A tyrosine in the middle of a strand, with leucine and isoleucine just before it, marks this site on a lysozyme inhibitor from Budvicia. The binder is an antibody Fv, numbered sequentially along each chain. Every structure and binding effect described here is a prediction, and none has been measured.

Target sequence: MKKLMLGLALVTLVGCNAAKTEKTTTETLIYYQCGNQPLDIRLDKEAQQVSVIIDGNEQHLRQVVSASGAQYSNAYYTFWSKGDSAMILRGTTIILNDCKLVP

Starting antibody: VH: QVQLQESGPGLVKPSETLSLTCTVSGYSVSSFRNWGWIRQPPGKGLEWIGSILSGRIPYYNPSLKTRVTISVDTSKNQFSLKLSSVTAADTAVYYCARLVNRARSIEGDATIYVDIWGQGTMVTVSS VL: QSALTQPPSASGSPGQSVTISCTGTSSDVDGYDSVSWYQQHPGKAPKLMIYEVSKRPSGVPDRFSGSKSGNTASLTVSGLQAEDEADYYCSSRAGNNRLVFGGGTKLTVL

Modelled complex:
Amino acid sequence: MKKLMLGLALVTLVGCNAAKTEKTTTETLIYYQCGNQPLDIRLDKEAQQVSVIIDGNEQHLRQVVSASGAQYSNAYYTFWSKGDSAMILRGTTIILNDCKLVP
Amino acid sequence: QVQLQESGPGLVKPSETLSLTCTVSGYSVSSFRNWGWIRQPPGKGLEWIGSILSGRIPYYNPSLKTRVTISVDTSKNQFSLKLSSVTAADTAVYYCARLVNRARSIEGDATIYVDIWGQGTMVTVSS
Amino acid sequence: QSALTQPPSASGSPGQSVTISCTGTSSDVDGYDSVSWYQQHPGKAPKLMIYEVSKRPSGVPDRFSGSKSGNTASLTVSGLQAEDEADYYCSSRAGNNRLVFGGGTKLTVL
Repeated sequence: MKKLMLGLALVTLVGCNAAKTEKTTTETLIYYQCGNQPLDIRLDKEAQQVSVIIDGNEQHLRQVVSASGAQYSNAYYTFWSKGDSAMILRGTTIILNDCKLVP
Repeated sequence: QVQLQESGPGLVKPSETLSLTCTVSGYSVSSFRNWGWIRQPPGKGLEWIGSILSGRIPYYNPSLKTRVTISVDTSKNQFSLKLSSVTAADTAVYYCARLVNRARSIEGDATIYVDIWGQGTMVTVSS
Repeated sequence: QSALTQPPSASGSPGQSVTISCTGTSSDVDGYDSVSWYQQHPGKAPKLMIYEVSKRPSGVPDRFSGSKSGNTASLTVSGLQAEDEADYYCSSRAGNNRLVFGGGTKLTVL
């Protein structure tokens, strides 16, 4: 049930939450511009996961095998990057295209 | 050309909430991703308070995290700081800031620095 | 206990060079390729002098230079002038997108 938190949890009464040694995510922020729309990617390299807001909702996408570039997916969305370019797909439909890395 | 100006009460009573607004001139707050706050107690060094990514994702100094809220109001071209339950230790000059925080590529190393500083406003916490 | 350690003071005579060090003392500091330096005159806001270790913003004289070796970044001010007398802060990234500052170095021009 709480295996996701690495189990240090709760029982400690004294430094309770502070002693609850949660795995700290380290995010790298990467920005794309897709025409007039910004696309902000929050990458956790250790977890091989990106977090991205799509239509106002935060999505968590895990890295999957890709023959070209890097792909991160969940059940609904894919973030696909190659070089300085990227796109977002819903299923197999491109919903955000021509995204260029902002230096 | 781009200017940041802090505003808010210069005197705040202990246990109350410190509330500051940063007005951005010559630039749209929505055209840059990271905005934040830094403070400096009198005669002391600089302390990062936190920042907010695109008005949605905050990153706070762990020592202040439970008391800090940073938000963006794009309609007024402003962003703000609220620091709750203040004590004398919160007496400082408060600076708003535009921050660069990004990696230069998906494989690149991250960079973070303060691009533009506000002018600073002194806030004293006193009875 | 800053995660970045600077000497509390430095000094030099006009025309000389002075180097201010900034050393990471915590494994949590992971931005050695993103060290930045700020100059602060009394009563004024800090000003960005160096970013990404060695880059200068437009308008910063080239007598300000930055470098790094391992966990130590350095700001060198050559050809010291009276107006260089100020406090200097280094800054770097720490985990969780934190910005951390060194304790500051007061530079005195003799």

That tyrosine is Tyr31. At the outset, the heavy-chain loops gather around it and the target's Leu29 and Asp40, while light-chain CDR-L3 lies along the target's Thr24 to Glu27. Each mutant is compared with its parent, the best design so far.

## Arginines on both chains

What happens with heavy-chain R56N and light-chain R93F together? Predicted binding is much weaker. In the parent, Arg56 rests against the target's Ile53, and Arg93 hydrogen-bonds to the backbone of its Glu27. Asparagine has less reach and phenylalanine cannot donate that bond, so either could matter, but the mutant cannot be placed reliably enough to tell. The parent stays.

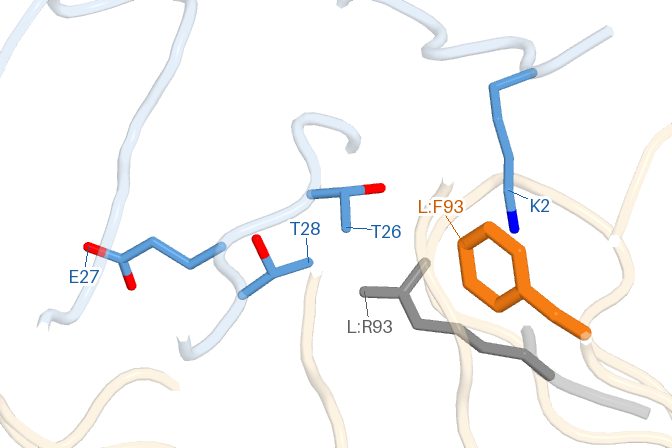
Light-chain R93F near the target's Thr26, Glu27 and Thr28, with the old side chain gray, the new one orange and target residues blue. Only one of the repeated predictions is pictured each time, with dashes for its possible hydrogen bonds; the text counts only contacts that most of the models share.

## An acid in CDR-L1

Does light-chain D30E make a difference? Predicted affinity is essentially unchanged. Asp30 only grazes the target's Thr26, and the longer glutamate finds no lasting partner. This position seems peripheral, and the change is not kept.

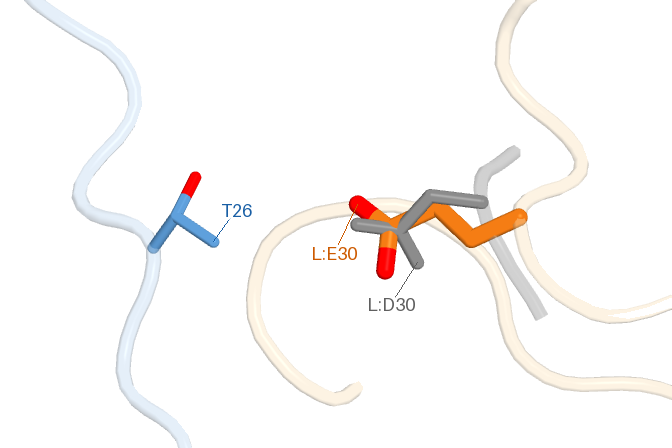
Light-chain D30E beside the target's Thr26.

## An acid in CDR-H3

And the opposite exchange, heavy-chain E107D? Predicted binding is stronger. Both acids merely brush the target's Lys45, so the contacts do not explain the gain. The shorter side chain may hold its charge more steadily near the lysine. Asp107 is carried forward.

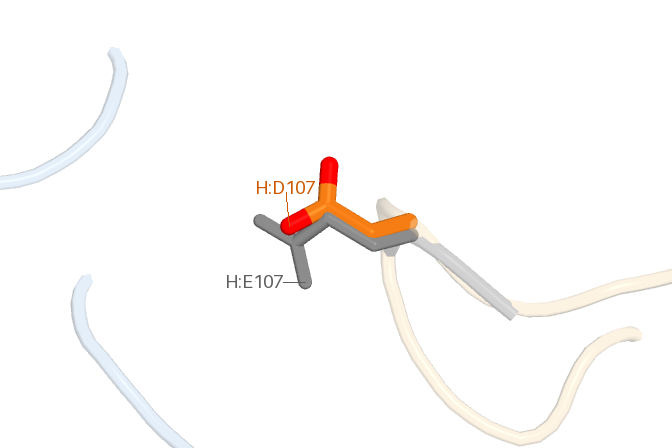
Heavy-chain E107D, with no target residue close enough to be drawn.

## CDR-H1 with CDR-L3

How does heavy-chain R33N fare alongside light-chain R93Q and G95W? Predicted affinity is far lower. The parent's Arg33 lies against the target's Tyr31, forms a salt bridge with Asp40 and hydrogen-bonds to the Tyr32 backbone. Short, neutral asparagine cannot make that bridge. The mutant also gives up Arg93, the partner of target Glu27, and adds bulk where Gly95 skims target Thr26. No dependable pose emerges to separate these effects, and the parent is retained.

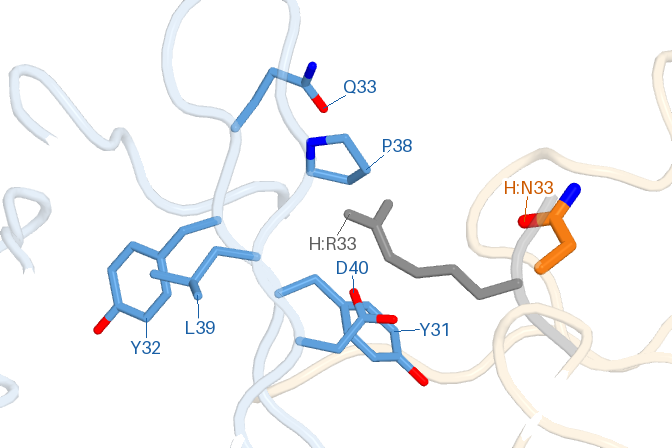
Heavy-chain R33N, laid onto the parent's pose, near the target's Tyr31, Tyr32 and Asp40.

## A ring at position 33

What about heavy-chain R33F and A103S with light-chain N96H? Again, predicted binding is much weaker, and the pose is uncertain. Phenylalanine might pack on the target's Tyr31 but offers Asp40 no charge. Ala103 bonds to target Leu29 through its backbone, as serine could in principle, and Asn96 only skirts target Thr25 and Thr26. The missing salt bridge is a plausible cause, though not an isolated one. None of these changes is kept.

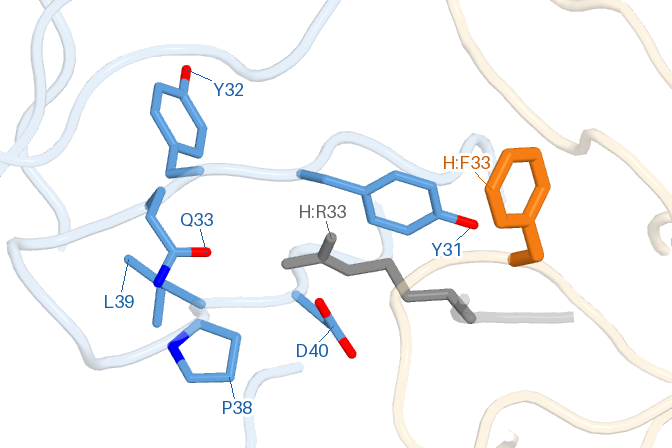
Heavy-chain R33F, laid onto the parent's pose, near the target's Tyr31, Pro38 and Asp40.

## Two glycines

Where do heavy-chain S105G and light-chain N96G lead? To higher predicted affinity. Position 105 stays in faint contact with the target's Ile30 and Leu101, while position 96 now brushes Glu27 as well as Thr25 and Thr26. Next door, light-chain Asn97 gains a backbone-to-backbone hydrogen bond with target Thr25. Glycine's flexibility may let the loops settle, though neither change earns the credit alone. Both pass into the new parent.

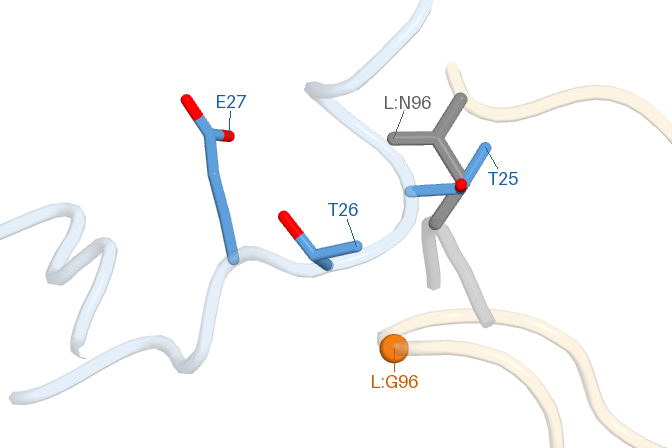
Light-chain N96G beside the target's Thr25, Thr26 and Glu27.

## Tyrosine, isoleucine and threonine

Now what if heavy-chain R104Y joins light-chain V29I and G96T? The mutant's predicted binding is stronger. Thr96 packs against the target's Glu27 and hydrogen-bonds to its backbone, where glycine hardly reached. Tyr104 grazes target Leu101 but not Pro103, whereas arginine grazed both, and light-chain position 29 still makes no steady contact.

Elsewhere, heavy-chain Arg102 and Gly108 gain hydrogen bonds with the target's Val102 and Lys45, and heavy-chain Ile106 reaches target Phe79. Against this, heavy-chain Asn34 and Leu53 lose contacts with target Tyr31, and heavy-chain Tyr59 loses its bond to target Glu27. The trade appears favorable overall, and all three changes stay.

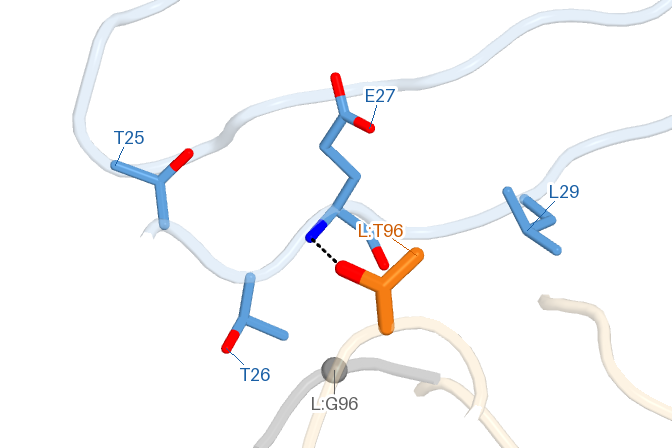
Light-chain G96T near the target's Thr25, Thr26, Glu27 and Leu29.

## Two tyrosines

What comes of heavy-chain Y59L and Y104F? Predicted affinity falls sharply. Tyr59 only lightly meets the target's Glu27 and Arg42 in this parent, while Leu59 packs on Thr24 in a shifted pose. Phe104, like the tyrosine, remains marginal near target Leu101. Heavy-chain Arg33 no longer packs on target Asp40, nor heavy-chain Asn101 on target Leu29, and heavy-chain Phe32 moves onto both. A lightly touching residue may still help set the pose. The parent stands.

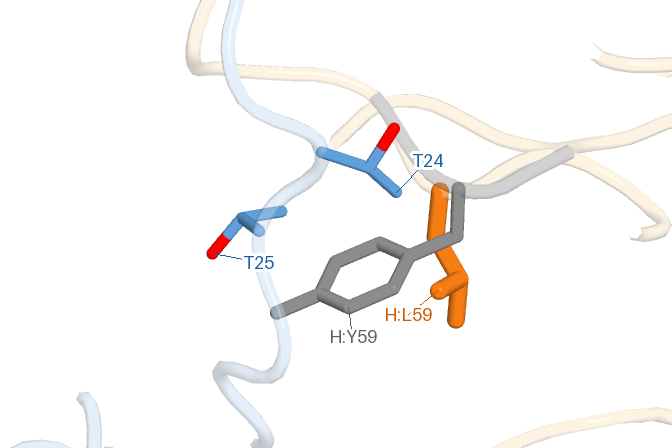
Heavy-chain Y59L near the target's Thr24 and Thr25, with the parent laid onto the new pose.

## Tryptophan and isoleucine

How do heavy-chain Y59W and N101I compare? Predicted binding is far weaker. Trp59 packs on the target's Leu29 and Arg42. Ile101 packs on target Tyr31, replacing Asn101's backbone hydrogen bond to that residue and its packing on Leu29. But the pose moves, and heavy-chain Arg33 loses both its packing on Tyr31 and its salt bridge to Asp40. The new hydrophobic contacts apparently cannot compensate, so both changes are dropped.

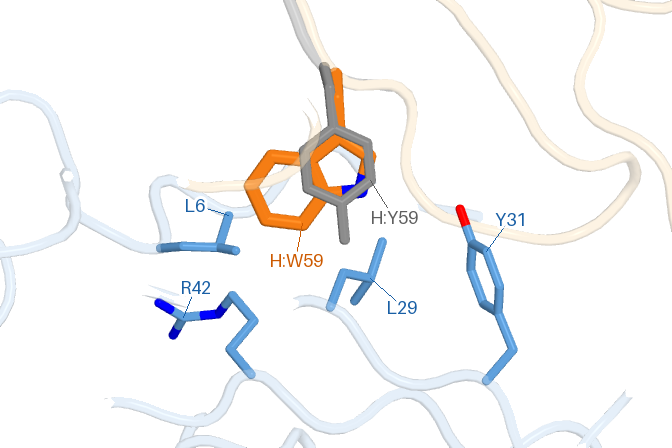
Heavy-chain Y59W near the target's Leu29, Tyr31 and Arg42, with the parent laid onto the new pose.

## Arginine at position 95

What does light-chain G95R do on its own? Predicted affinity is higher. Glycine merely skims the target's Thr26, whereas arginine reaches Glu46 and forms a salt bridge, the likely source of the gain. Heavy-chain Asn34 and Leu53 also recover their contacts with target Tyr31, although light-chain Thr96 lets go of target Glu27 and heavy-chain Gly108 loses its bond to target Lys45. This mutant becomes the parent.

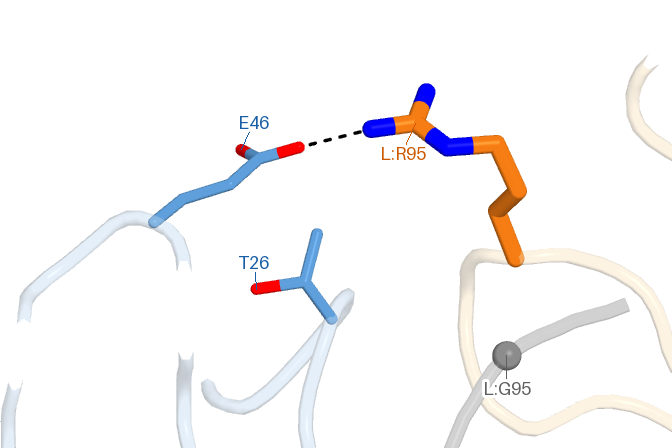
Light-chain G95R near the target's Thr26 and Glu46, with the parent laid onto the new pose.

## Serine at position 95

And if light-chain R95S follows? Predicted binding is weaker. The bridge to the target's Glu46 disappears, serine makes no stable contact, and light-chain Thr96 stops packing on target Thr25. With glycine and serine both trailing arginine, length and positive charge seem to be what count here. Arg95 stays.

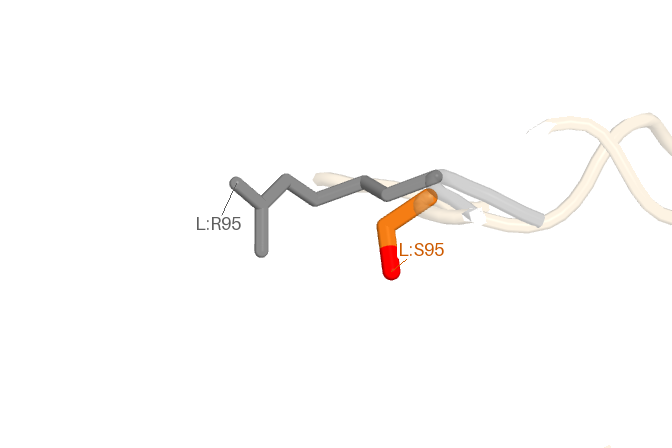
Light-chain R95S, with the parent laid onto the new pose and no target residue close enough to be drawn.

## Three heavy-chain positions

What is the effect of heavy-chain R33S, N101L and Y104K? Much lower predicted affinity. Ser33 only brushes the target's Leu29, giving up arginine's hold on Tyr31 and Asp40. The antibody shifts, and its Leu101 packs on target Thr28 and pairs with the Leu29 backbone, in place of asparagine's bond to Tyr31. Lys104 remains peripheral. Losing the salt bridge is again a suspect, but shares the blame. The parent is kept.

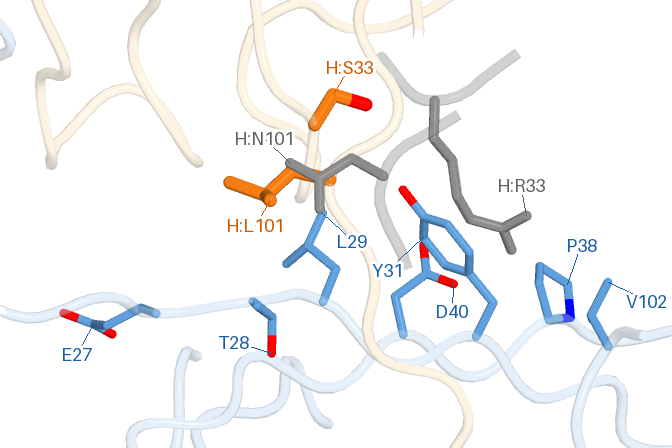
Heavy-chain N101L and R33S among the target's Thr28, Leu29, Tyr31 and Asp40.

## Threonine and aspartate

How about heavy-chain N34T with Y104D? Predicted binding weakens greatly. Asn34 hydrogen-bonds to the target's Tyr31, which the shorter threonine hardly reaches. Asp104 stays at the fringe near target Leu101, yet heavy-chain Arg102 loses its bond to target Val102 and heavy-chain Ile106 leaves target Phe79. Both contacts arrived in the mutant that introduced Tyr104, so the ring may support the loop. Neither change is adopted.

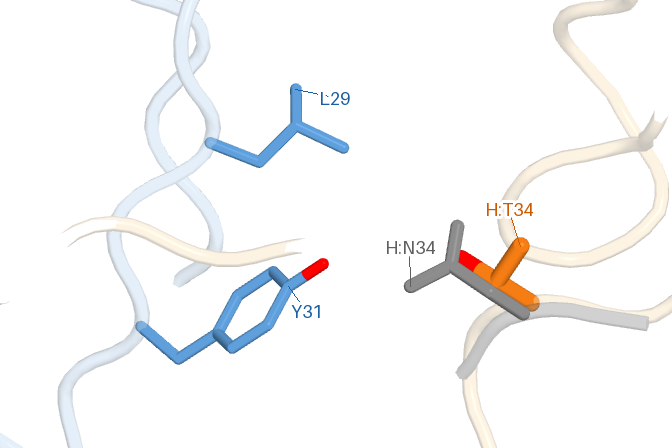
Heavy-chain N34T beside the target's Leu29 and Tyr31.

## Proline in CDR-H2

What follows from heavy-chain L53P and Y104K? Predicted affinity is far below the parent's. Leu53 covers the target's Leu29, Tyr31 and Arg42, while compact proline only grazes the first two. Lys104 again just brushes target Leu101. Heavy-chain Arg33 comes away from target Tyr31 and Asp40, and heavy-chain Arg56 takes over the salt bridge. Pairing the charge evidently does not suffice, perhaps because the surrounding packing is disrupted. The parent remains.

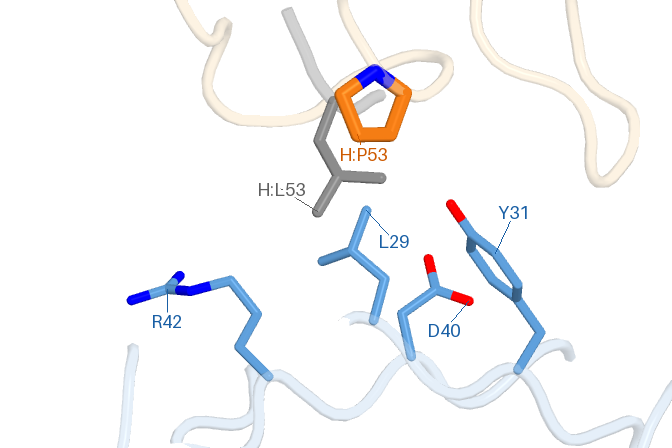
Heavy-chain L53P near the target's Leu29, Tyr31, Asp40 and Arg42.

## Arginine and proline

How does the antibody take heavy-chain Y59R and N101P? Its predicted binding is much weaker, with no trustworthy pose. In this parent, Tyr59 hydrogen-bonds to the target's Glu27 and packs on Leu29, while Asn101 contacts Leu29 and bonds to Tyr31 through its backbone. Arginine might pair with Glu27 but lacks the ring, and proline restricts the backbone and removes its amide hydrogen. Either could be responsible, and both are discarded.

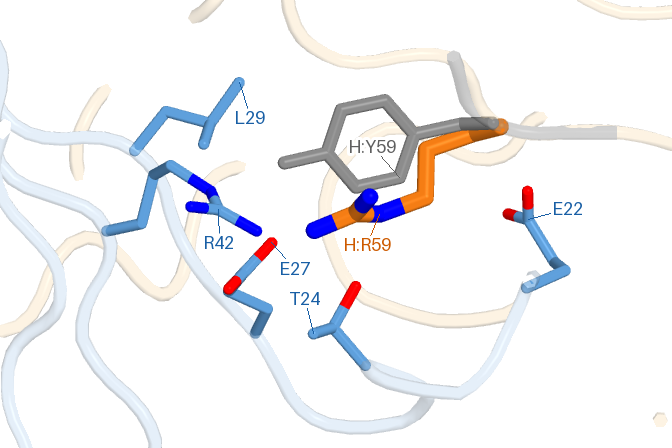
Heavy-chain Y59R, laid onto the parent's pose, near the target's Glu27, Leu29 and Arg42.

## CDR-H3 with CDR-L3

What of heavy-chain G105S with light-chain R95S and T96D? Predicted affinity drops steeply, and the complex cannot be modelled with confidence. Serine returns where Gly105 skims the target's Ile30 and Leu101. R95S, already unfavorable alone, removes the partner of target Glu46. Thr96 packs on target Thr25 and pairs with its backbone, and aspartate there may be repelled by nearby target Glu27. The parent holds.

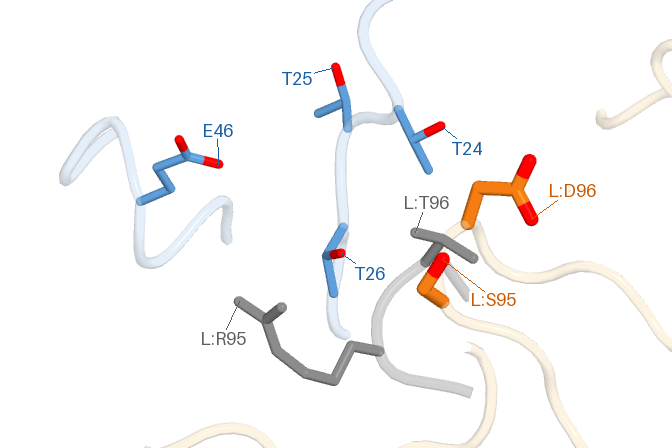
Light-chain T96D and R95S near the target's Thr24, Thr25, Thr26 and Glu46.

## The resulting antibody

The best design carries heavy-chain R104Y, S105G and E107D with light-chain V29I, G95R and N96T. Its predicted binding is far stronger than the starting antibody's, and its interface is modelled with confidence.

Final antibody: VH: QVQLQESGPGLVKPSETLSLTCTVSGYSVSSFRNWGWIRQPPGKGLEWIGSILSGRIPYYNPSLKTRVTISVDTSKNQFSLKLSSVTAADTAVYYCARLVNRAYGIDGDATIYVDIWGQGTMVTVSS VL: QSALTQPPSASGSPGQSVTISCTGTSSDIDGYDSVSWYQQHPGKAPKLMIYEVSKRPSGVPDRFSGSKSGNTASLTVSGLQAEDEADYYCSSRARTNRLVFGGGTKLTVL

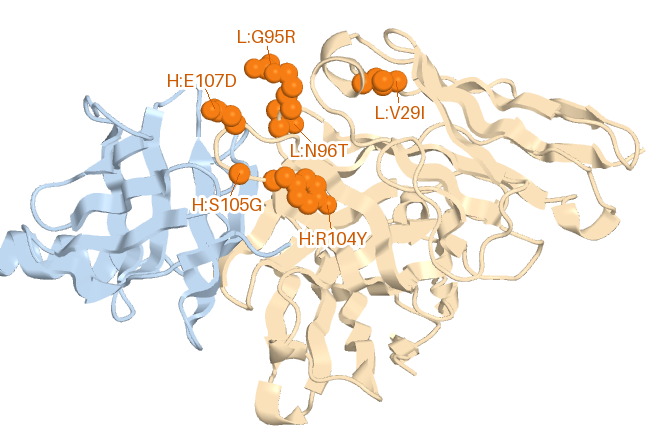
The whole final complex, with the target pale blue, the binder pale orange and side chains that differ from the start as orange spheres.

So what does this target want? The predictions favor close packing around its Leu29 and Tyr31, supplied by heavy-chain Leu53, Tyr59 and Asn101, with hydrogen bonds to Tyr31 from Asn34 and the Asn101 backbone. Heavy-chain Ile106 adds a hydrophobic side chain against the target's Ile30, Leu43 and Phe79.

Around that core, they favor complementary charges: heavy-chain Arg33 for target Asp40, light-chain Arg95 for target Glu46, and heavy-chain Asp107, which in the final model forms a salt bridge with target Lys45. The last two have the support of single changes. Exposed target backbone suits hydrogen-bonding partners, with light-chain Arg93 at Glu27, light-chain Thr96 at Thr25, and heavy-chain Arg102 at Val102 and Pro103.

The predictions disfavor a small neutral residue at light-chain 95. Less certainly, since these changes all came in combinations, they argue against replacing heavy-chain Arg33 or Tyr104, putting proline at heavy-chain 53 or 101, and adding hydrophobic bulk that displaces the contacts around Tyr31.